Side-chain replacements in a minibinder against ZapA

The target is cell division protein ZapA from Spirochaetales.

Target sequence: MGKLKIEMLGTSFTIQANEDNEYLEKLLGYYKRITDDVNKIDSIKNPLQTAILSGIMICDELYKEKQAKVAMENGEYVPVENDMDTLEIERRTQNMIDKIDKVL

Starting binder sequence: SLSEAERQRLLREGGRAHEATARELNEKARSTSSLREQRLYIRALVLGEEVRATFTARMRQAKTPRQAAAIMMYFMQALELLRSL

Folding the sequences together gives this model.
Amino acid sequence: MGKLKIEMLGTSFTIQANEDNEYLEKLLGYYKRITDDVNKIDSIKNPLQTAILSGIMICDELYKEKQAKVAMENGEYVPVENDMDTLEIERRTQNMIDKIDKVL
Amino acid sequence: SLSEAERQRLLREGGRAHEATARELNEKARSTSSLREQRLYIRALVLGEEVRATFTARMRQAKTPRQAAAIMMYFMQALELLRSL
């Protein structure tokens, strides 16, 4: 029985689950990263709105992963929705940061 | 050697370019009907802040006009990448 203390978005509480502590911490870490991003939307300043939109974004990703999995199991082509996905934009931007750092 | 006046001009120019890019990305994030695109634009805003922080730090440390020009060039390329989304 794992325990997770959650401290975020102006609240603090503990949950228990039939998962180990390491797994629960990974889930919290992932969720915190999403809420940190959503907090940067200039029109969203309410912690409740942040939590709700973050949840909807996770649901959207999950649903799309389920659709892609079904399509692949059926032997169908699963097109890349955007050539510049989140991972690629991070990689290319970090490359530019590294180049700036190395000028000196 | 790089003059302090030219350094400050480049810092201001970079600041304005970053602010314009952030404004564009915020508008795209607000106007898109795609949740995936909204997440992408938000991530781009985060990355823009990171590259701006690096630009500012290294421009303050630049010693020659050639170094300052290279820093500005890479910074503007990063902003153009982010605006291309």
């Amino acid at each position: 029985m794992g325990k997770l203390k959650i401290e975020m978005l102006g609240t603090s509480f503990t949950i228990q689950a039939n998962e180990d502590n390491e797994y629960l911490e990974k889930l919290l870490g992932y969720y915190k990263r999403i809420t940190d991003d959503v907090n940067k939307i200039d029109s969203i300043k309410n912690p409740l709105q942040t939590a709700i939109l973050s949840g909807i974004m996770i649901c959207d990703e999950l649903y799309k992963e389920k659709q892609a999995k079904v399509a692949m199991e059926n032997g169908e082509y699963v097109p890349v929705e955007n050539d510049m996905d989140t991972l690629e934009i991070e990689r290319r931007t970090q490359n530019m940061i590294d180049k700036i750092d190395k000028v000196l | 050697s790089l003059s302090e006046a030219e350094r400050q001009r480049l810092l201001r120019e970079g600041g304005r370019a970053h602010e314009a890019t952030a404004r564009e990305l915020n508008e795209k994030a607000r106007s898109t009907s795609s949740l995936r695109e909204q997440r992408l634009y938000i991530r781009a805003l985060v990355l823009g802040e990171e590259v701006r922080a690096t630009f500012t730090a290294r421009m303050r440390q630049a010693k020659t006009p050639r170094q300052a020009a290279a820093i500005m060039m890479y910074f503007m390329q990063a902003l153009e990448l982010l605006r291309s989304l």

All structures and binding outcomes described here are computed predictions, not measurements.

The first variant carries Ile42Ala, in the binder's second helix, and predicted affinity rises. Alanine touches target Asp37 and Ile41 just as isoleucine does. Elsewhere, binder Asn26 gains a hydrogen bond to the backbone of target Asp42, and binder Arg30 and Leu45 reach target Ser43 and Lys40, although contacts with target Met84 and Thr86 lapse. The smaller side chain may let this region settle closer. This variant becomes the parent sequence, the base for further replacements.

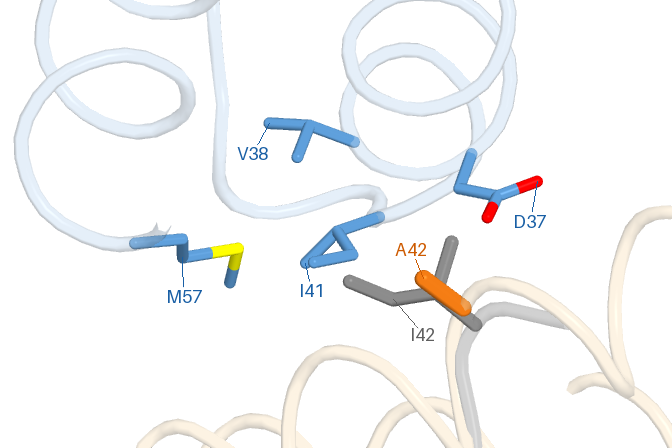
Ile42Ala, with the old side chain gray, the new one orange, and target Asp37, Val38, Ile41 and Met57 blue. Only one of the repeated predictions is pictured each time, with dashes for its possible hydrogen bonds; the discussion ignores those that don't recur across predictions.

Leu47Asp, in the same helix, leaves predicted affinity about level and is not kept. Leucine lies against target Ile89, Glu90 and Thr93, whereas aspartate reaches only Thr93. Binder Leu81 and Leu82 also lose target Ile89, but binder Leu40 picks it up, which may partly compensate.

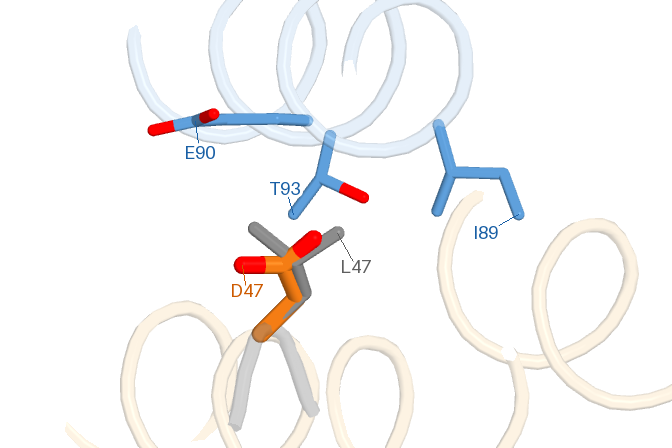
Leu47Asp beside target Ile89, Glu90 and Thr93.

Ile71Phe, in the third helix, is predicted to impair binding. Isoleucine touches target Val103, and the larger ring adds Ile100 and Leu104, while binder Tyr74 loses target Met96. The ring may disturb neighboring packing, so touching more residues need not mean fitting better. The parent sequence keeps Ile71.

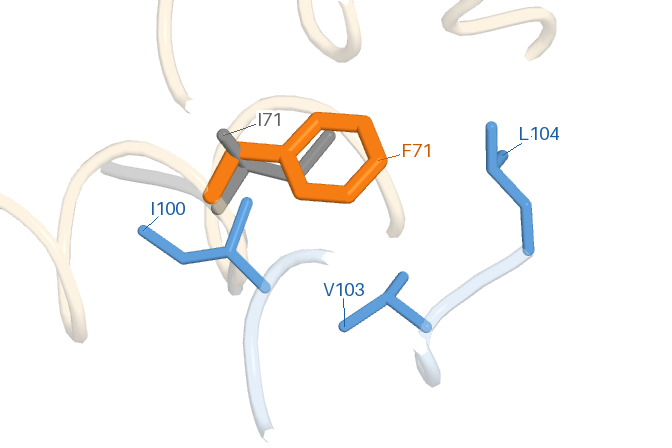
Ile71Phe beside target Ile100, Val103 and Leu104.

Arg43Lys, in the second helix, is predicted to improve binding. In the parent sequence, arginine forms a salt bridge with target Asp37; lysine pairs with both Asp37 and Glu90. Binder Ala29 and Leu45 also gain contact with target Ile41. Since the charge is unchanged, the benefit probably comes from how lysine fits between the acids. Binder Tyr74 loses target Met96 here too, so that loss alone is unlikely to explain the Ile71Phe result. The parent sequence now carries Ile42Ala/Arg43Lys.

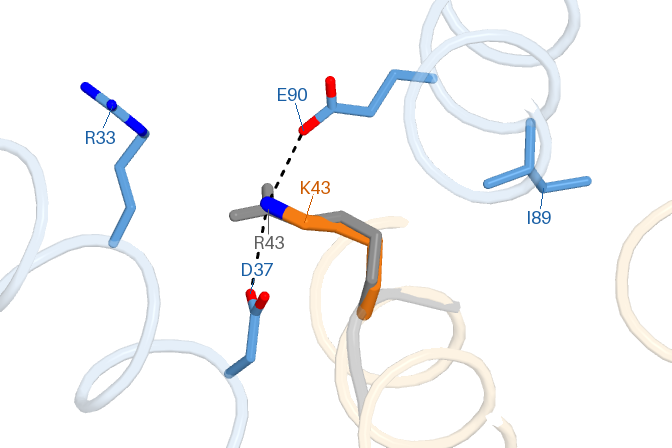
Arg43Lys beside target Arg33, Asp37, Ile89 and Glu90.

With Leu45Trp, also in the second helix, predicted affinity falls sharply. Leucine rests against target Lys40 and Ile41, but tryptophan finds no lasting partner. Binder Asn26 loses its hydrogen bond to target Asp42, and binder Ala29 leaves target Ile41. The bulky ring seems to push this patch apart, and Leu45 stays.

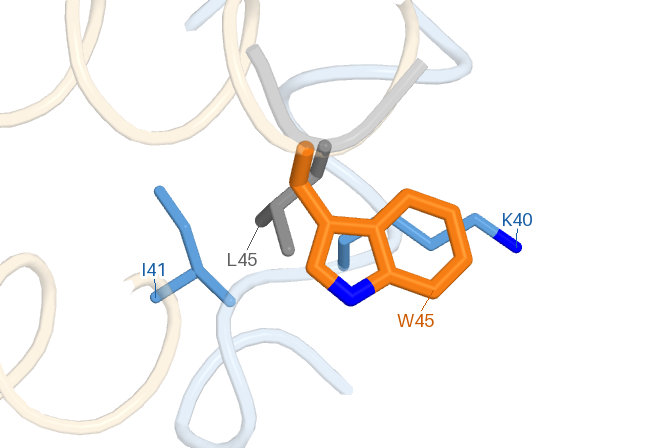
Leu45Trp beside target Lys40 and Ile41.

Leu47Glu makes little difference to predicted binding and is set aside. Glutamate keeps leucine's contacts with target Glu90 and Thr93, gives up Ile89, and brings a negative charge close to Glu90. Binder Leu40 and Lys43 take over from Leu81 and Leu82 against target Ile89, perhaps offsetting the expected repulsion.

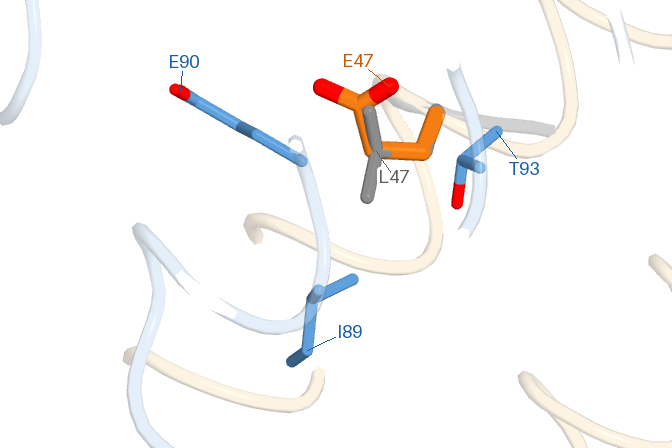
Leu47Glu beside target Ile89, Glu90 and Thr93.

Lys43Asp is predicted to impair binding severely. The variant cannot be placed reliably on the target, so its contacts are unknown. The likely cause is charge reversal: where lysine pairs with target Asp37 and Glu90, aspartate would repel both. The parent sequence retains Lys43.

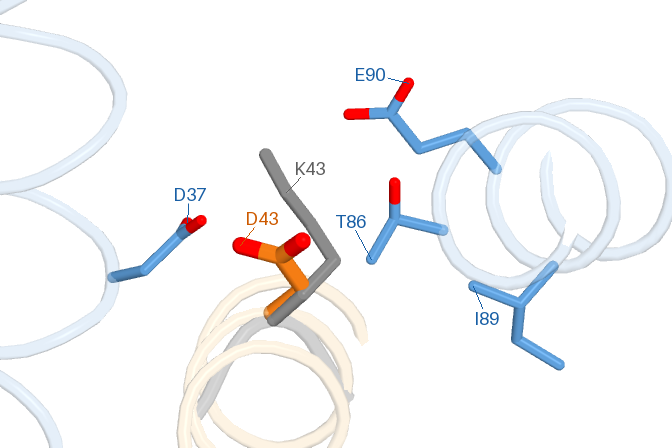
Lys43Asp laid onto the parent sequence's pose, with target Asp37, Thr86, Ile89 and Glu90.

With Asn26Thr, in the first helix, predicted affinity falls steeply. Asparagine hydrogen-bonds to the backbone of target Asp42, a residue that threonine only grazes. Binder Ala29 and Gln38 also lose target Ile41, and binder Arg30 loses target Ser43. Threonine is polar too, but being shorter and branched near the backbone, it probably cannot reach the same partner. Asn26 remains.

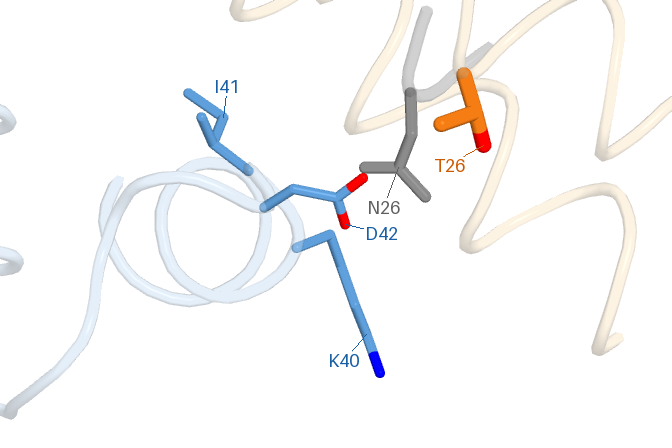
Asn26Thr beside target Lys40, Ile41 and Asp42.

Gln38Leu, in the second helix, leaves predicted affinity essentially unchanged. Leucine preserves glutamine's contacts with target Ile41 and Met57 and adds Leu53, as suits a nonpolar patch. However, binder Ala29 loses target Ile41, possibly cancelling the gain. The replacement is not carried forward.

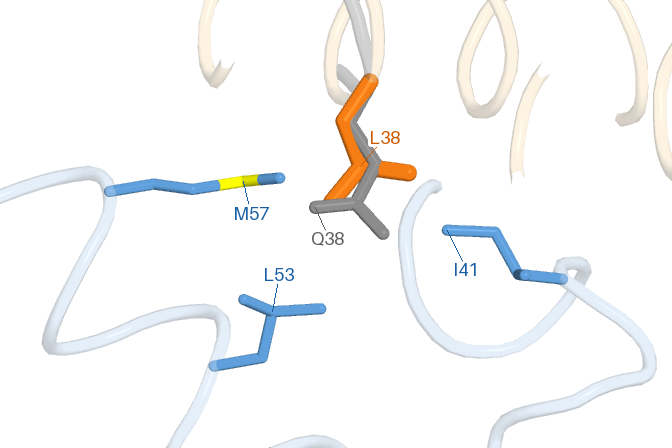
Gln38Leu beside target Ile41, Leu53 and Met57.

Arg58Lys, farther along that helix, has no clear effect on predicted binding and is not adopted. Lysine still lies along target Ile100, Asp101 and Leu104 but lacks arginine's salt bridge to Asp101. That bridge apparently contributes little, as often happens when water competes for the charges.

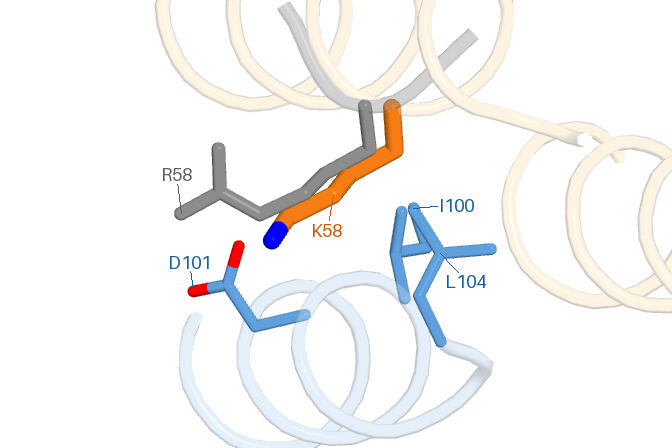
Arg58Lys beside target Ile100, Asp101 and Leu104.

For Leu82Tyr, in the third helix, predicted affinity holds steady. Tyrosine exchanges leucine's contact with target Ile89 for a hydrogen bond to target Thr93. Among other shifts, binder Tyr74 regains target Met96 and binder Leu45 loses target Ile41. The trade appears even, and the parent sequence keeps Leu82.

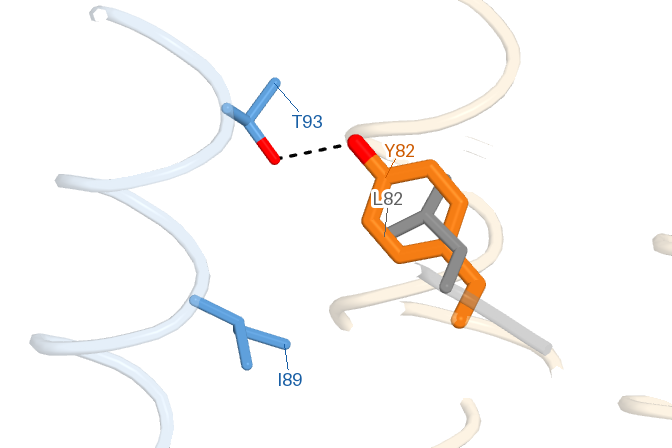
Leu82Tyr beside target Ile89 and Thr93.

Leu45Tyr brings a large fall in predicted affinity and is dropped. Tyrosine fails to maintain leucine's contacts with target Lys40 and Ile41. Binder Asn26 loses its hydrogen bond to the target backbone, and binder Ala29 and Gln38 come away from target Ile41. Together with the tryptophan variant, this suggests that the site has no room for a large aromatic ring.

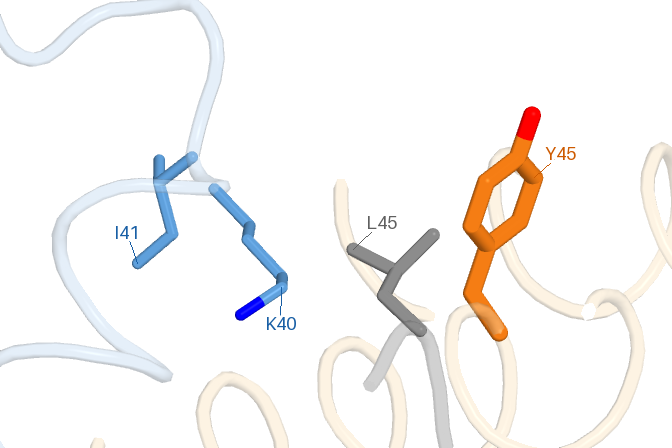
Leu45Tyr beside target Lys40 and Ile41.

Leu85Ile, at the binder's C-terminus, is predicted to bind about as well as the parent sequence. Either side chain touches target Ile89. Binder Arg36 gains salt bridges to target Glu81 and Asp83, but these bring no evident benefit, and Leu85 stays in the binder.

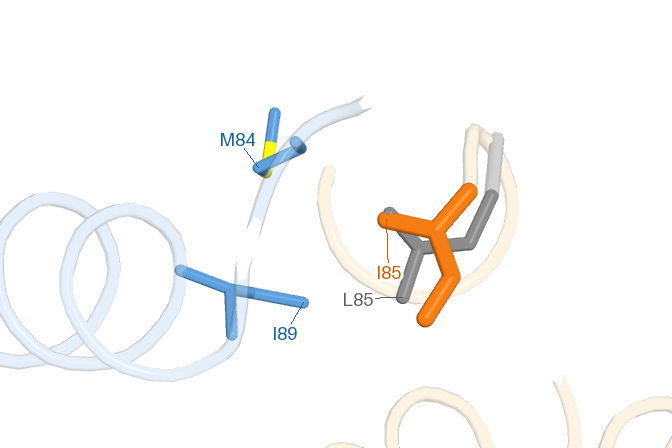
Leu85Ile beside target Met84 and Ile89.

With Leu81Ser, in the third helix, predicted affinity hardly moves. Leucine leans on target Ile89 and Arg92, while the small, polar serine merely brushes Arg92. This packing seems dispensable, but removing it offers no advantage, so the parent sequence stands.

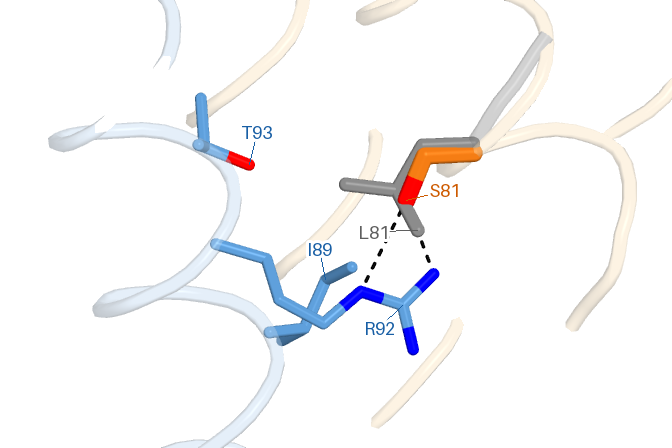
Leu81Ser beside target Ile89, Arg92 and Thr93.

Arg39Met, in the second helix, is predicted to impair binding greatly. Methionine touches target Ile34, Asp37 and Met57 as arginine does, but cannot form its salt bridges to Asp37 and Glu61. Binder Gln38 also loses target Ile41. With most of the packing preserved, the missing charge is the likeliest cause. Arg39 is retained.

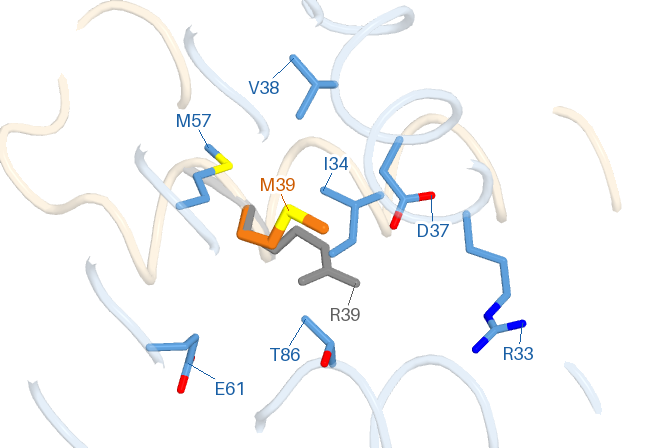
Arg39Met amid target residues including Ile34, Asp37, Met57 and Glu61.

Leu40Ile, at the next position, leaves predicted binding much as it was and is not kept. The side chain shifts from target Asp85 and Thr86 to Ile89, while binder Leu81 and Leu82 lose that same residue. Nonpolar contact seems to be redistributed rather than improved.

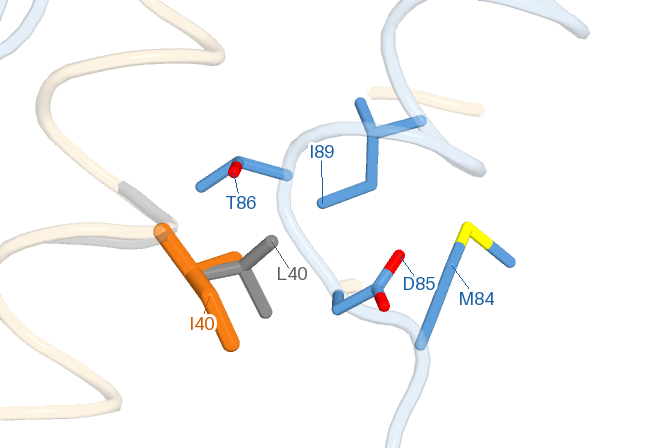
Leu40Ile beside target Met84, Asp85, Thr86 and Ile89.

The best design overall is Ile42Ala/Arg43Lys, with predicted affinity far above that of the starting binder.

Final binder sequence: SLSEAERQRLLREGGRAHEATARELNEKARSTSSLREQRLYAKALVLGEEVRATFTARMRQAKTPRQAAAIMMYFMQALELLRSL

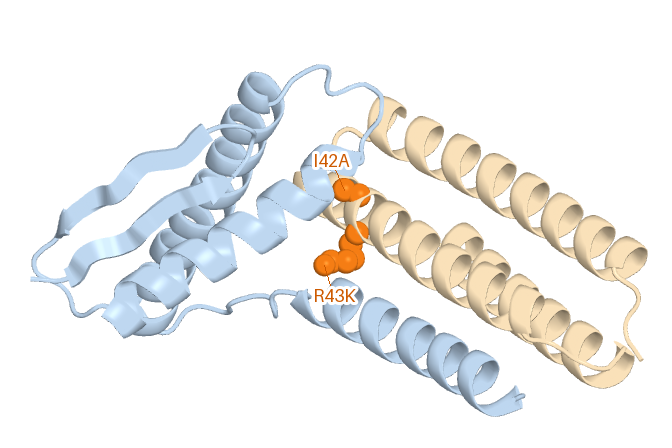
The final complex, with the target pale blue, the binder pale orange, and the Ile42Ala/Arg43Lys side chains as orange spheres.

Against this target, the predictions favor well-placed positive charge on the binder's second helix: arginine at position 39 for target Asp37 and Glu61, and lysine at 43 for target Asp37 and Glu90. They also favor a close fit around target Lys40 through Ser43. This calls for a small alanine at binder position 42, a leucine at 45, and an asparagine at 26 that can hydrogen-bond to the target backbone. The replacements to avoid are uncharged methionine at 39, an acid at 43, large aromatics at 45 and threonine at 26.

Farther along the interface, the binder covers target Met96, Ile97, Ile100, Val103 and Leu104, and the predictions prefer isoleucine to phenylalanine at binder position 71. Binder positions 38, 40, 47, 58, 81, 82 and 85 each tolerate the replacements tried, without clear gain. Overall, predicted binding depends more on matching the target's acids near Asp37 and fitting snugly around its Ile41 than on adding contacts elsewhere.